# An antibody Fv against D-alanine--poly(phosphoribitol) ligase subunit 2

The surface this Fv covers on D-alanine--poly(phosphoribitol) ligase subunit 2, from Gammaproteobacteria, is a partly hydrophobic helix flanked by charged loops. None of these binders has been made or assayed, and every structure and binding effect is a prediction.

Target: MENKIIEIISRVSKKKSEDILNNMSEKELWDSFAHLELILSLEEEFDLMLDPEEIAEMRTPLKVIEVIKDKI

Starting Fv: VH: EVQLVESGGGLVQPGGSLRLSCAASGFTLSSYVMHWVRQAPGKGLEWVGWILSSKGMTDYADSVKGRFTISADTSKNTAYLQMNSLRAEDTAVYYCARYENAMAYWGQGTLVTVSS VL: DIQMTQSPSSLSASVGDRVTITCRASQDISDHLAWYQQKPGKAPKLLIYSADILQSGVPSRFSGSGSGTDFTLTISSLQPEDFATYYCQQSSSVPVTFGQGTKVEIK

Modelled complex:
Amino acid sequence: MENKIIEIISRVSKKKSEDILNNMSEKELWDSFAHLELILSLEEEFDLMLDPEEIAEMRTPLKVIEVIKDKI
Amino acid sequence: EVQLVESGGGLVQPGGSLRLSCAASGFTLSSYVMHWVRQAPGKGLEWVGWILSSKGMTDYADSVKGRFTISADTSKNTAYLQMNSLRAEDTAVYYCARYENAMAYWGQGTLVTVSS
Amino acid sequence: DIQMTQSPSSLSASVGDRVTITCRASQDISDHLAWYQQKPGKAPKLLIYSADILQSGVPSRFSGSGSGTDFTLTISSLQPEDFATYYCQQSSSVPVTFGQGTKVEIK
Repeated sequence: MENKIIEIISRVSKKKSEDILNNMSEKELWDSFAHLELILSLEEEFDLMLDPEEIAEMRTPLKVIEVIKDKI
Repeated sequence: EVQLVESGGGLVQPGGSLRLSCAASGFTLSSYVMHWVRQAPGKGLEWVGWILSSKGMTDYADSVKGRFTISADTSKNTAYLQMNSLRAEDTAVYYCARYENAMAYWGQGTLVTVSS
Repeated sequence: DIQMTQSPSSLSASVGDRVTITCRASQDISDHLAWYQQKPGKAPKLLIYSADILQSGVPSRFSGSGSGTDFTLTISSLQPEDFATYYCQQSSSVPVTFGQGTKVEIK
């Protein structure tokens, strides 16, 4: 689960998984529109619907994992 | 092949309305962030707004907020820019663009002229 | 709003010259910067995204660098087809903003 989330973040951000794992609290790993792509990819992968408050919160790799874990 | 074709530009009087279309082919428009960007004659690029139609999300530049509306019709794979209360400063070539890392795909543009 | 200031506004150069264009953001935008080339009567063409990543199909003589507030586009050896206007663009926050453009002209 967490490995798949990191893979999706890596694909969308164009950053290596090791760089993401080393920056789990970083808010600037991806831009505003990559953020929207990330949301769509996560919804598709995990068959879920994210609401605006959840989307706004998911700006770091750590927060992305936390929100997805809470929804499954 | 990804293609974007804008249409609907023309001459309109101040205070008038016009709807631009951005017909997409080679991809599903609702799955991507689509931008509208304009360029006044002899000037630089100005962002107008974006839509992600699969989530019903839009946002706009302050200069057009309340006057312009971005929408999409998934059955036609087309985005729209509805422009109301047009002003002379809205005169520009209007482009639609698809986001992929940045605005990687652009249409040819359509000219809107707002003049008395 | 994040303001993007390009320098210079225009420059004249000869084929074979090394050309450097700079872009300054009014606040930290990390690496969320793109460069576009535009020729008269044409749509912009993406050259560089994420400050230093070359778009597919763009010649390797184009390169980008920088992070934070200061960014540079370099053309290592100017070619006849490179005479155009260049724009930087930030996507760190909405509203999306472009630099005012740098026109590269033949000397």

Numbering is sequential along each chain. H: and L: mark the binder's heavy and light chains, and target residues have no prefix. Each step is compared with the template, the best design up to that point.

At the outset, the heavy chain lies along the helix from F33 to E43. The light chain meets the start of that helix, the preceding E28–D31 loop and K15.

## 1. H:Y99T + L:H32S

H:Y99, in CDR-H3, packs against F33 and A34 and hydrogen-bonds to D31 and the A34 backbone. L:H32, in CDR-L1, hydrogen-bonds to E28 and rests on W30 and D31.

The pair is predicted to destabilize the complex severely, and no reliable pose emerges. Two rings give way to short side chains that probably cannot reach the same partners, though their effects cannot be separated.

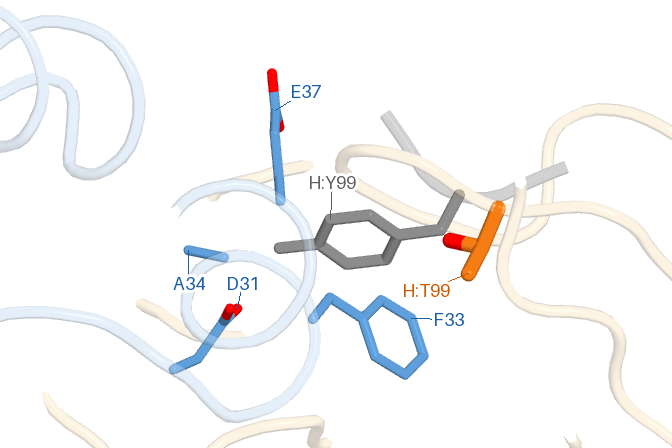
H:Y99T near D31, F33, A34 and E37, with the old side chain gray, the new one orange and target residues blue. Dashes in these pictures mark polar contacts in a single prediction; only those that persist from model to model count as bonds in the text.

## 2. H:K55W + H:M57Y + L:S91Y

In CDR-H2, H:K55 lies against L40, forms a salt bridge with E43 and hydrogen-bonds to the L50 backbone, while H:M57 touches L36. L:S91, in CDR-L3, contacts D31, S32 and F33.

This variant underperforms badly in silico and has no dependable binding mode. Three aromatic replacements may crowd the interface, and the salt bridge loses its positive partner.

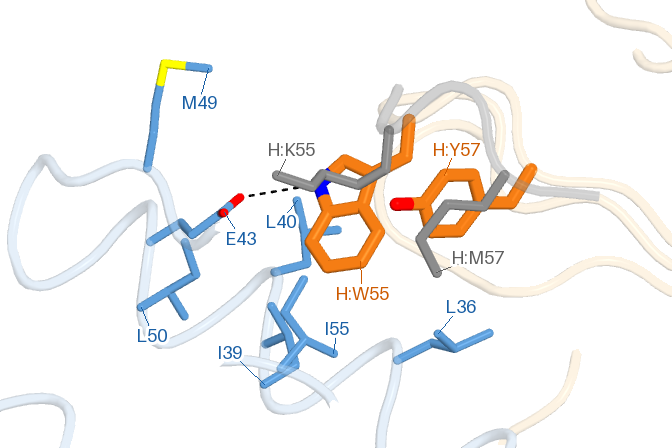
H:K55W and H:M57Y with L36, L40, E43 and L50.

## 3. H:V33W + H:E100K + L:S93N

H:V33, in CDR-H1, packs against F33 and L36. H:E100 has no lasting target contact, and L:S93 only grazes S32.

Predicted binding is much weaker, with no convincing pose. Tryptophan in a space fitted to valine is a plausible cause, but the charge reversal or the asparagine could contribute.

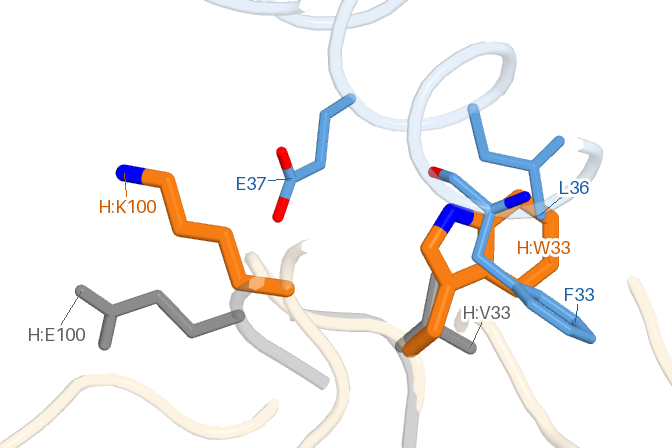
H:V33W and H:E100K laid onto the template's pose, beside F33, L36 and E37.

## 4. L:S91P

L:S91 packs against D31 and F33 and hydrogen-bonds to D31 and, through its backbone, to S32.

Proline is predicted to destabilize the complex. The hydrogen bonds disappear, only a faint touch on F33 remains, and the pose shifts. H:W50 gains S32 and H:K55 gains I55, but H:V33 leaves L36, and H:L52 and H:K55 leave L40. In this template, losing the hold on D31 and S32 seems to unsettle the packing along the helix.

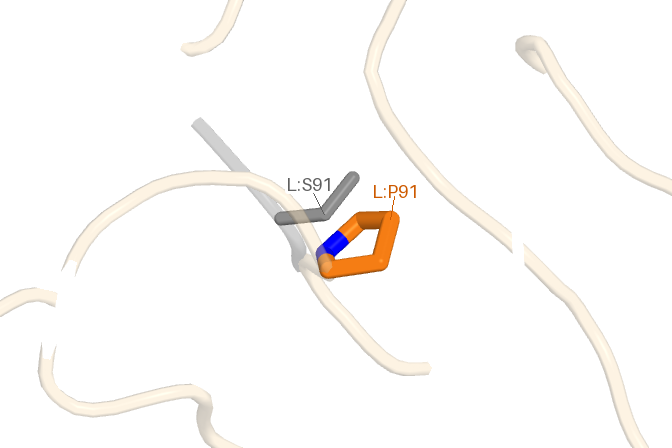
L:S91P, with the template laid onto the variant's pose.

## 5. H:K55Y

H:K55 runs its aliphatic stem past L40 and offers its amine to E43 and the L50 backbone.

This single replacement is predicted to bind far more weakly, and the Fv finds no trustworthy placement. Tyrosine can pack and hydrogen-bond, but it is rigid and uncharged. The site probably needs lysine's flexible reach and positive tip, which may also help explain step 2.

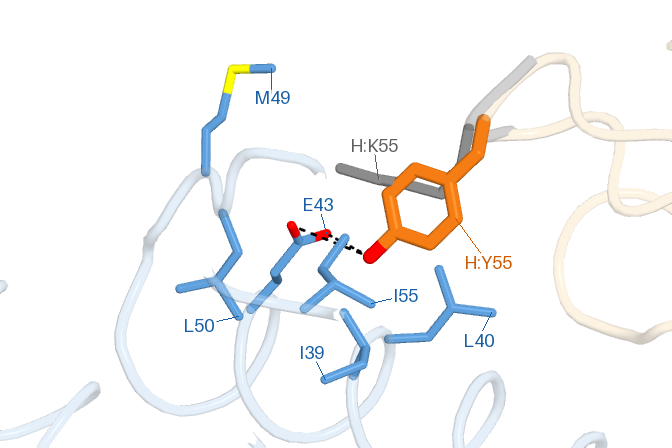
H:K55Y with L40, E43, L50 and I55.

## 6. H:W50Y

H:W50, in CDR-H2, sits against the hydrophobic pair F33 and L36.

Tyrosine is predicted to stabilize the complex and enters the template. It keeps both contacts, and L:V94 now also packs against F33. The smaller ring may let the two chains close more snugly around that phenylalanine.

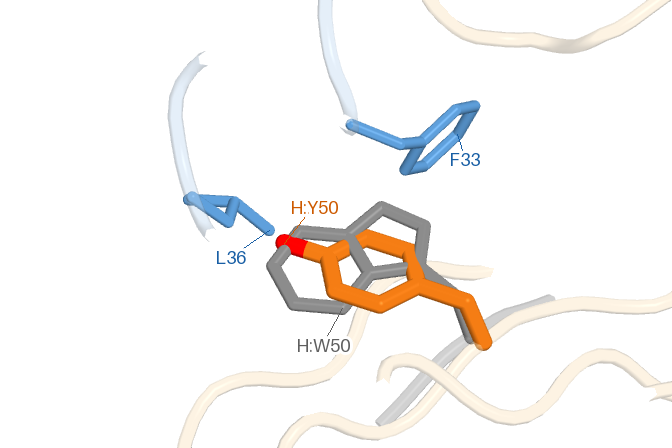
H:W50Y beside F33 and L36.

## 7. H:S31D

H:S31, in CDR-H1, makes only glancing contact with L40.

The variant performs about the same in silico, so serine stays. Aspartate is just as marginal a contact, and its charge apparently has little to interact with here.

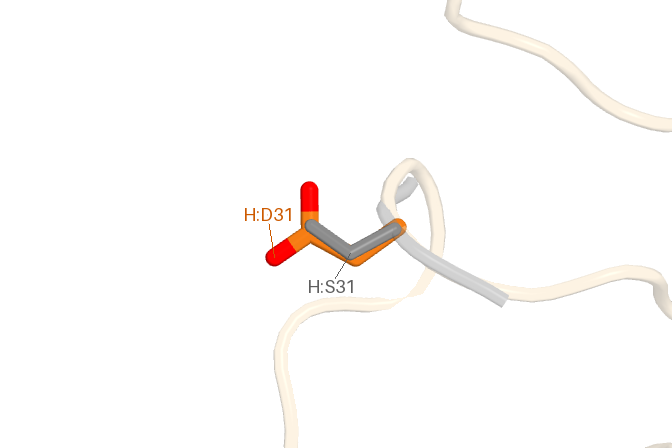
Close-up of H:S31D.

## 8. H:S54A + L:S92L

H:S54 skims L40. L:S92 hydrogen-bonds to S32 through its backbone.

Together, the replacements outperform the template in silico, and both are carried forward. H:A54 remains peripheral, while L:L92 keeps the backbone bond and adds packing against E28. Leucine covering the aliphatic part of glutamate is a likely benefit, although neither replacement is tried alone. The acidic L:D28 also comes close to E28, a potentially repulsive pairing.

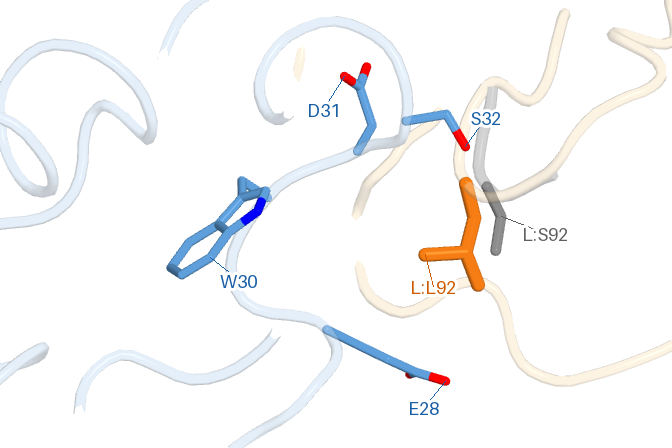
L:S92L with E28, W30, D31 and S32.

## 9. H:Y50F + H:Y99M + H:N101W

H:Y50 packs against F33 and L36. H:Y99 keeps its hydrogen bonds to D31 and A34 while lying against D31, F33, A34 and E37. H:N101 brushes K14 and D31.

The set is predicted to destabilize the complex greatly, leaving its geometry unresolved. Two hydroxyls go and a bulky ring arrives, so CDR-H3 may become too hydrophobic for its charged surroundings. No one replacement can be blamed.

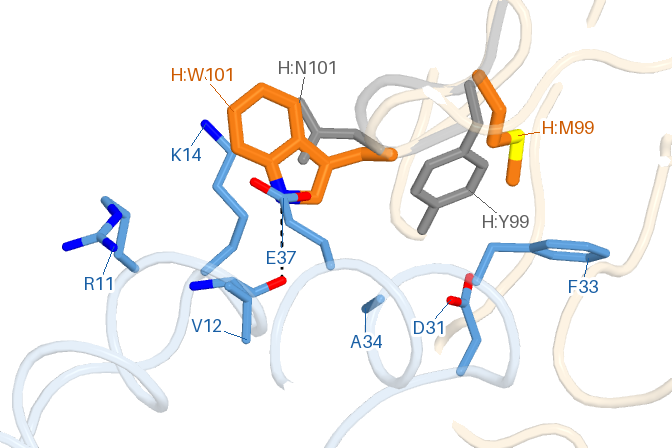
H:Y99M and H:N101W near K14, D31, F33 and E37.

## 10. H:Y99R + L:S30Q + L:S91P

H:Y99 spans D31, F33, A34 and E37, whereas L:S30 scarcely reaches E28. L:S91 packs against D31 and F33 and hydrogen-bonds to D31 and the S32 backbone.

This combination is predicted to bind more tightly and becomes the template. H:R99 gives up tyrosine's hydrogen bonds, keeps the packing on F33 and A34, and forms a salt bridge with E37. L:Q30 packs against E28 and hydrogen-bonds to E26. L:P91 holds D31, F33 and the backbone bond to S32, L:L92 gains another backbone bond to S32, and L:D28 no longer crowds E28.

Longer polar side chains plausibly suit these acidic residues, but the credit belongs to the set. Proline underperformed in step 4, so its fit appears to depend on the surrounding replacements.

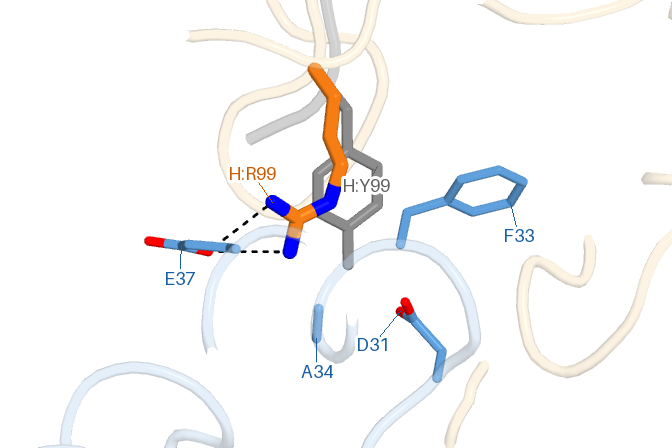
H:Y99R with D31, F33, A34 and E37.

## 11. H:L52G + L:P91R + L:L92V

H:L52 covers L36 and L40. L:P91 packs against D31 and F33, L:L92 against E28, and both make backbone bonds to S32.

In silico, the variant underperforms by a wide margin and yields no credible pose. Glycine removes a hydrophobic contact, while arginine and a β-branched valine may distort CDR-L3 where it meets S32.

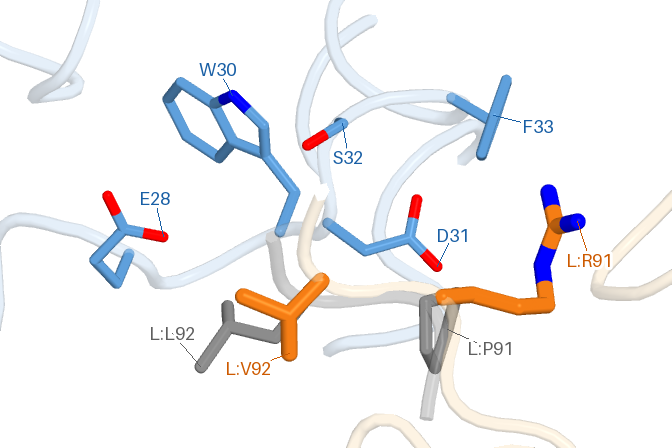
L:P91R and L:L92V near E28, D31, S32 and F33.

## 12. L:P91T

L:P91 rests on D31 and F33, with its backbone bonded to that of S32.

Threonine is predicted to bind more weakly, so proline stays. L:T91 packs against D31 and hydrogen-bonds to it, but loses both F33 and the S32 bond. Those two contacts also weakened or vanished in step 4, suggesting that they matter more than a hydroxyl for D31.

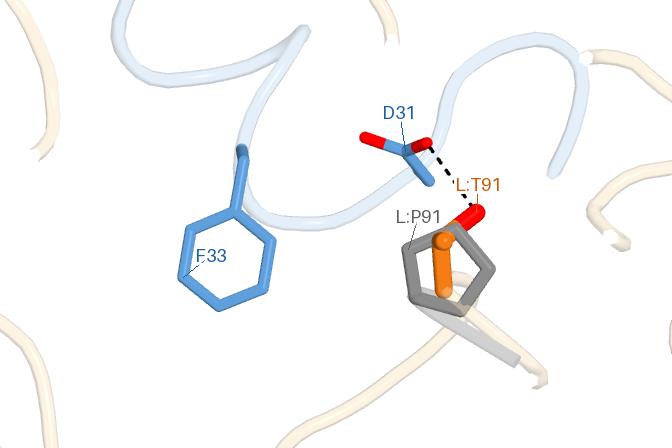
L:P91T beside D31 and F33.

## 13. H:Y50N + L:Y49R

H:Y50 lies against F33 and L36. The framework residue L:Y49 is at the very edge of K14.

A large destabilization is predicted, with no settled pose. Small, polar asparagine probably covers the hydrophobic pair poorly, and arginine may repel K14. Either could be responsible.

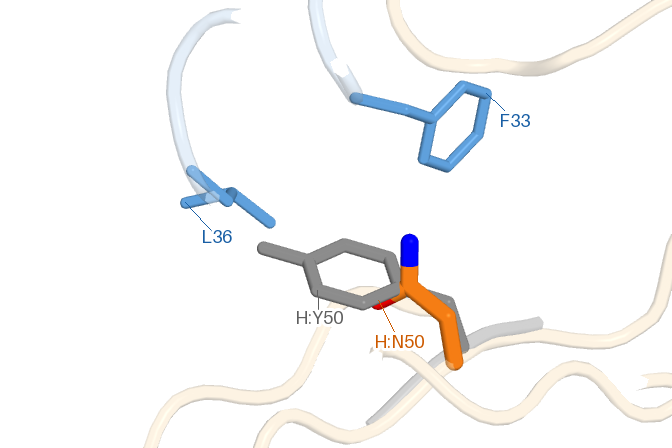
H:Y50N with F33 and L36.

## 14. H:R99Q + L:D28S + L:S93D

H:R99 packs against F33 and A34 and pairs with E37. L:D28 and L:S93 lightly touch E28 and S32, respectively.

The variant underperforms the template in silico. H:Q99 retains only F33, L:S28 has no steady contact, and L:D93 remains marginal. H:N101 gains a hydrogen bond to K14, which seems too little to offset the loss of the salt bridge and A34. The light-chain replacements may share the cost.

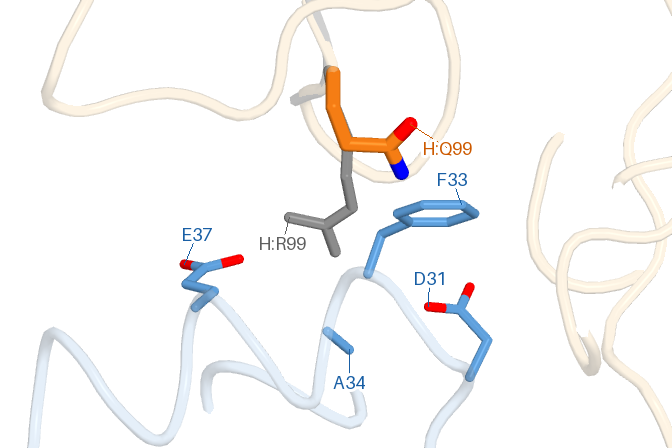
H:R99Q near D31, F33, A34 and E37.

## 15. L:V96F

L:V96, in CDR-L3, is one of several side chains packed around F33.

Phenylalanine is predicted to bind much more weakly, and no pose can be assigned with confidence. The likely problem is size, since the extra ring would compete for the space F33 occupies.

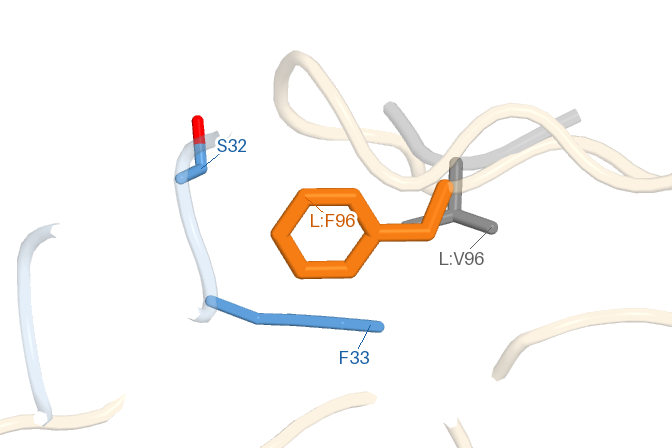
L:V96F beside S32 and F33.

## 16. H:K55I + H:R99K

H:K55 contacts L40, E43 and the L50 backbone, and H:R99 contacts F33, A34 and E37. Each forms a salt bridge with its glutamate.

The pair is predicted to destabilize the complex sharply. The Fv adopts a different pose, with H:I55 against M24 and L62, and H:K99 hydrogen-bonded to N23 and paired with E26. As in step 5, removing the charge at H:55 may release the helix, so this says little about lysine alone at H:99.

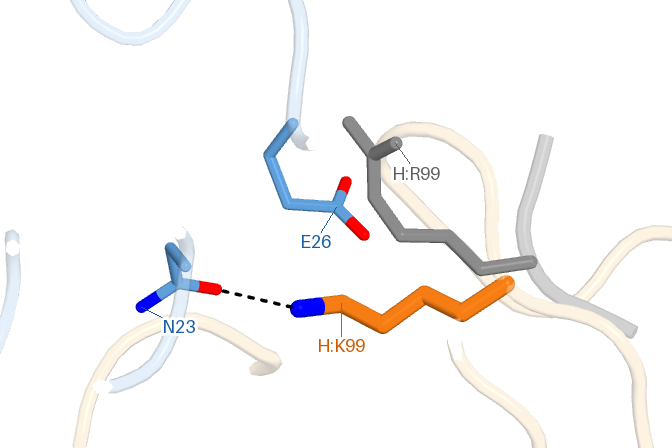
H:R99K near N23 and E26, with the template laid onto the variant's pose.

## 17. H:L52F + H:R99Y + L:L92I

H:L52 packs against L36 and L40, and H:R99 against F33 and A34 while pairing with E37. L:L92 touches E28 and makes two backbone bonds to S32.

Predicted binding is far weaker, although many contacts survive. H:F52 keeps both leucines, but H:K55 loses L40. H:Y99 hydrogen-bonds to D31 and packs against D31, F33 and E37, with no salt bridge. L:I92 keeps E28 and one S32 bond, and L:Q30 gains a bond to the E28 backbone. The losses may add up, but tyrosine served in earlier templates, and the contacts do not fully explain so large a drop.

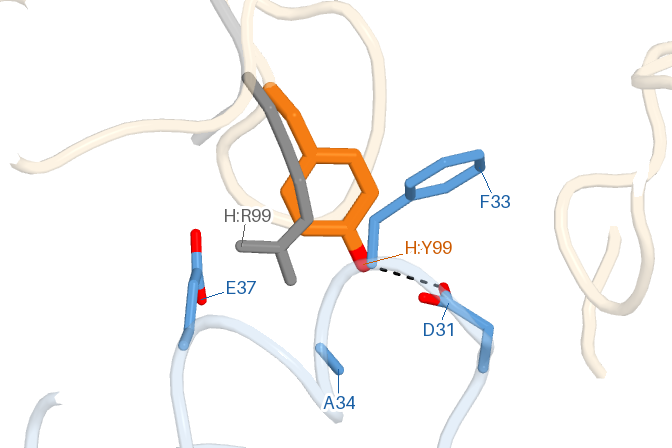
H:R99Y with D31, F33, A34 and E37.

## The resulting design

The best design is the template from step 10, carrying H:W50Y + H:S54A + H:Y99R + L:S30Q + L:S91P + L:S92L. It far outperforms the starting Fv in silico, and its interface is modelled with confidence.

Final Fv: VH: EVQLVESGGGLVQPGGSLRLSCAASGFTLSSYVMHWVRQAPGKGLEWVGYILSAKGMTDYADSVKGRFTISADTSKNTAYLQMNSLRAEDTAVYYCARRENAMAYWGQGTLVTVSS VL: DIQMTQSPSSLSASVGDRVTITCRASQDIQDHLAWYQQKPGKAPKLLIYSADILQSGVPSRFSGSGSGTDFTLTISSLQPEDFATYYCQQPLSVPVTFGQGTKVEIK

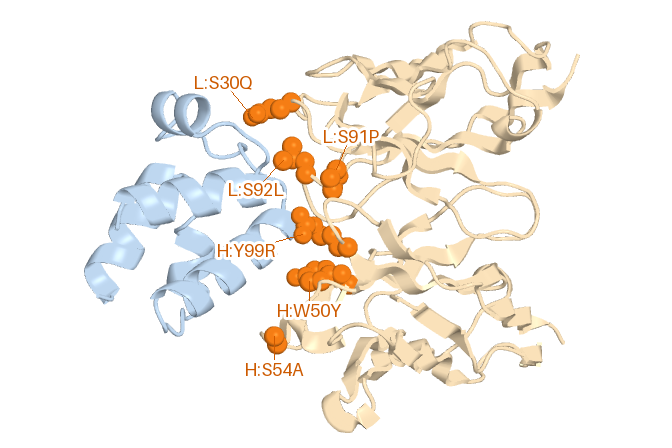
The final complex, with the target pale blue, the binder pale orange and side chains that differ from the start as orange spheres.

## What this target wants

The predictions favor a close-fitting enclosure for F33, built from H:V33, H:H35, H:Y50, L:P91 and L:V96. Tyrosine suits H:50 better than tryptophan, and L:96 suits valine better than phenylalanine. Along the helix, the flexible hydrophobic side chains of H:L52 and H:M57 cover L36, with H:L52 also reaching L40.

Long, positive side chains are favored opposite the helix's glutamates: H:K55 for E43 and, on evidence from combined replacements, H:R99 for E37. On the light chain, the favored arrangement has L:P91 and L:L92 bonded to S32 through their backbones, with proline suitable only in the later template. L:Q30 reaches E26, L:H32 meets E28 and W30, and L:D31 pairs with K15.

The predictions argue against removing the charge at H:55, adding bulk around F33, stripping hydrophobic cover from the helix, or trading the S32 backbone bonds for a side-chain hydrogen bond.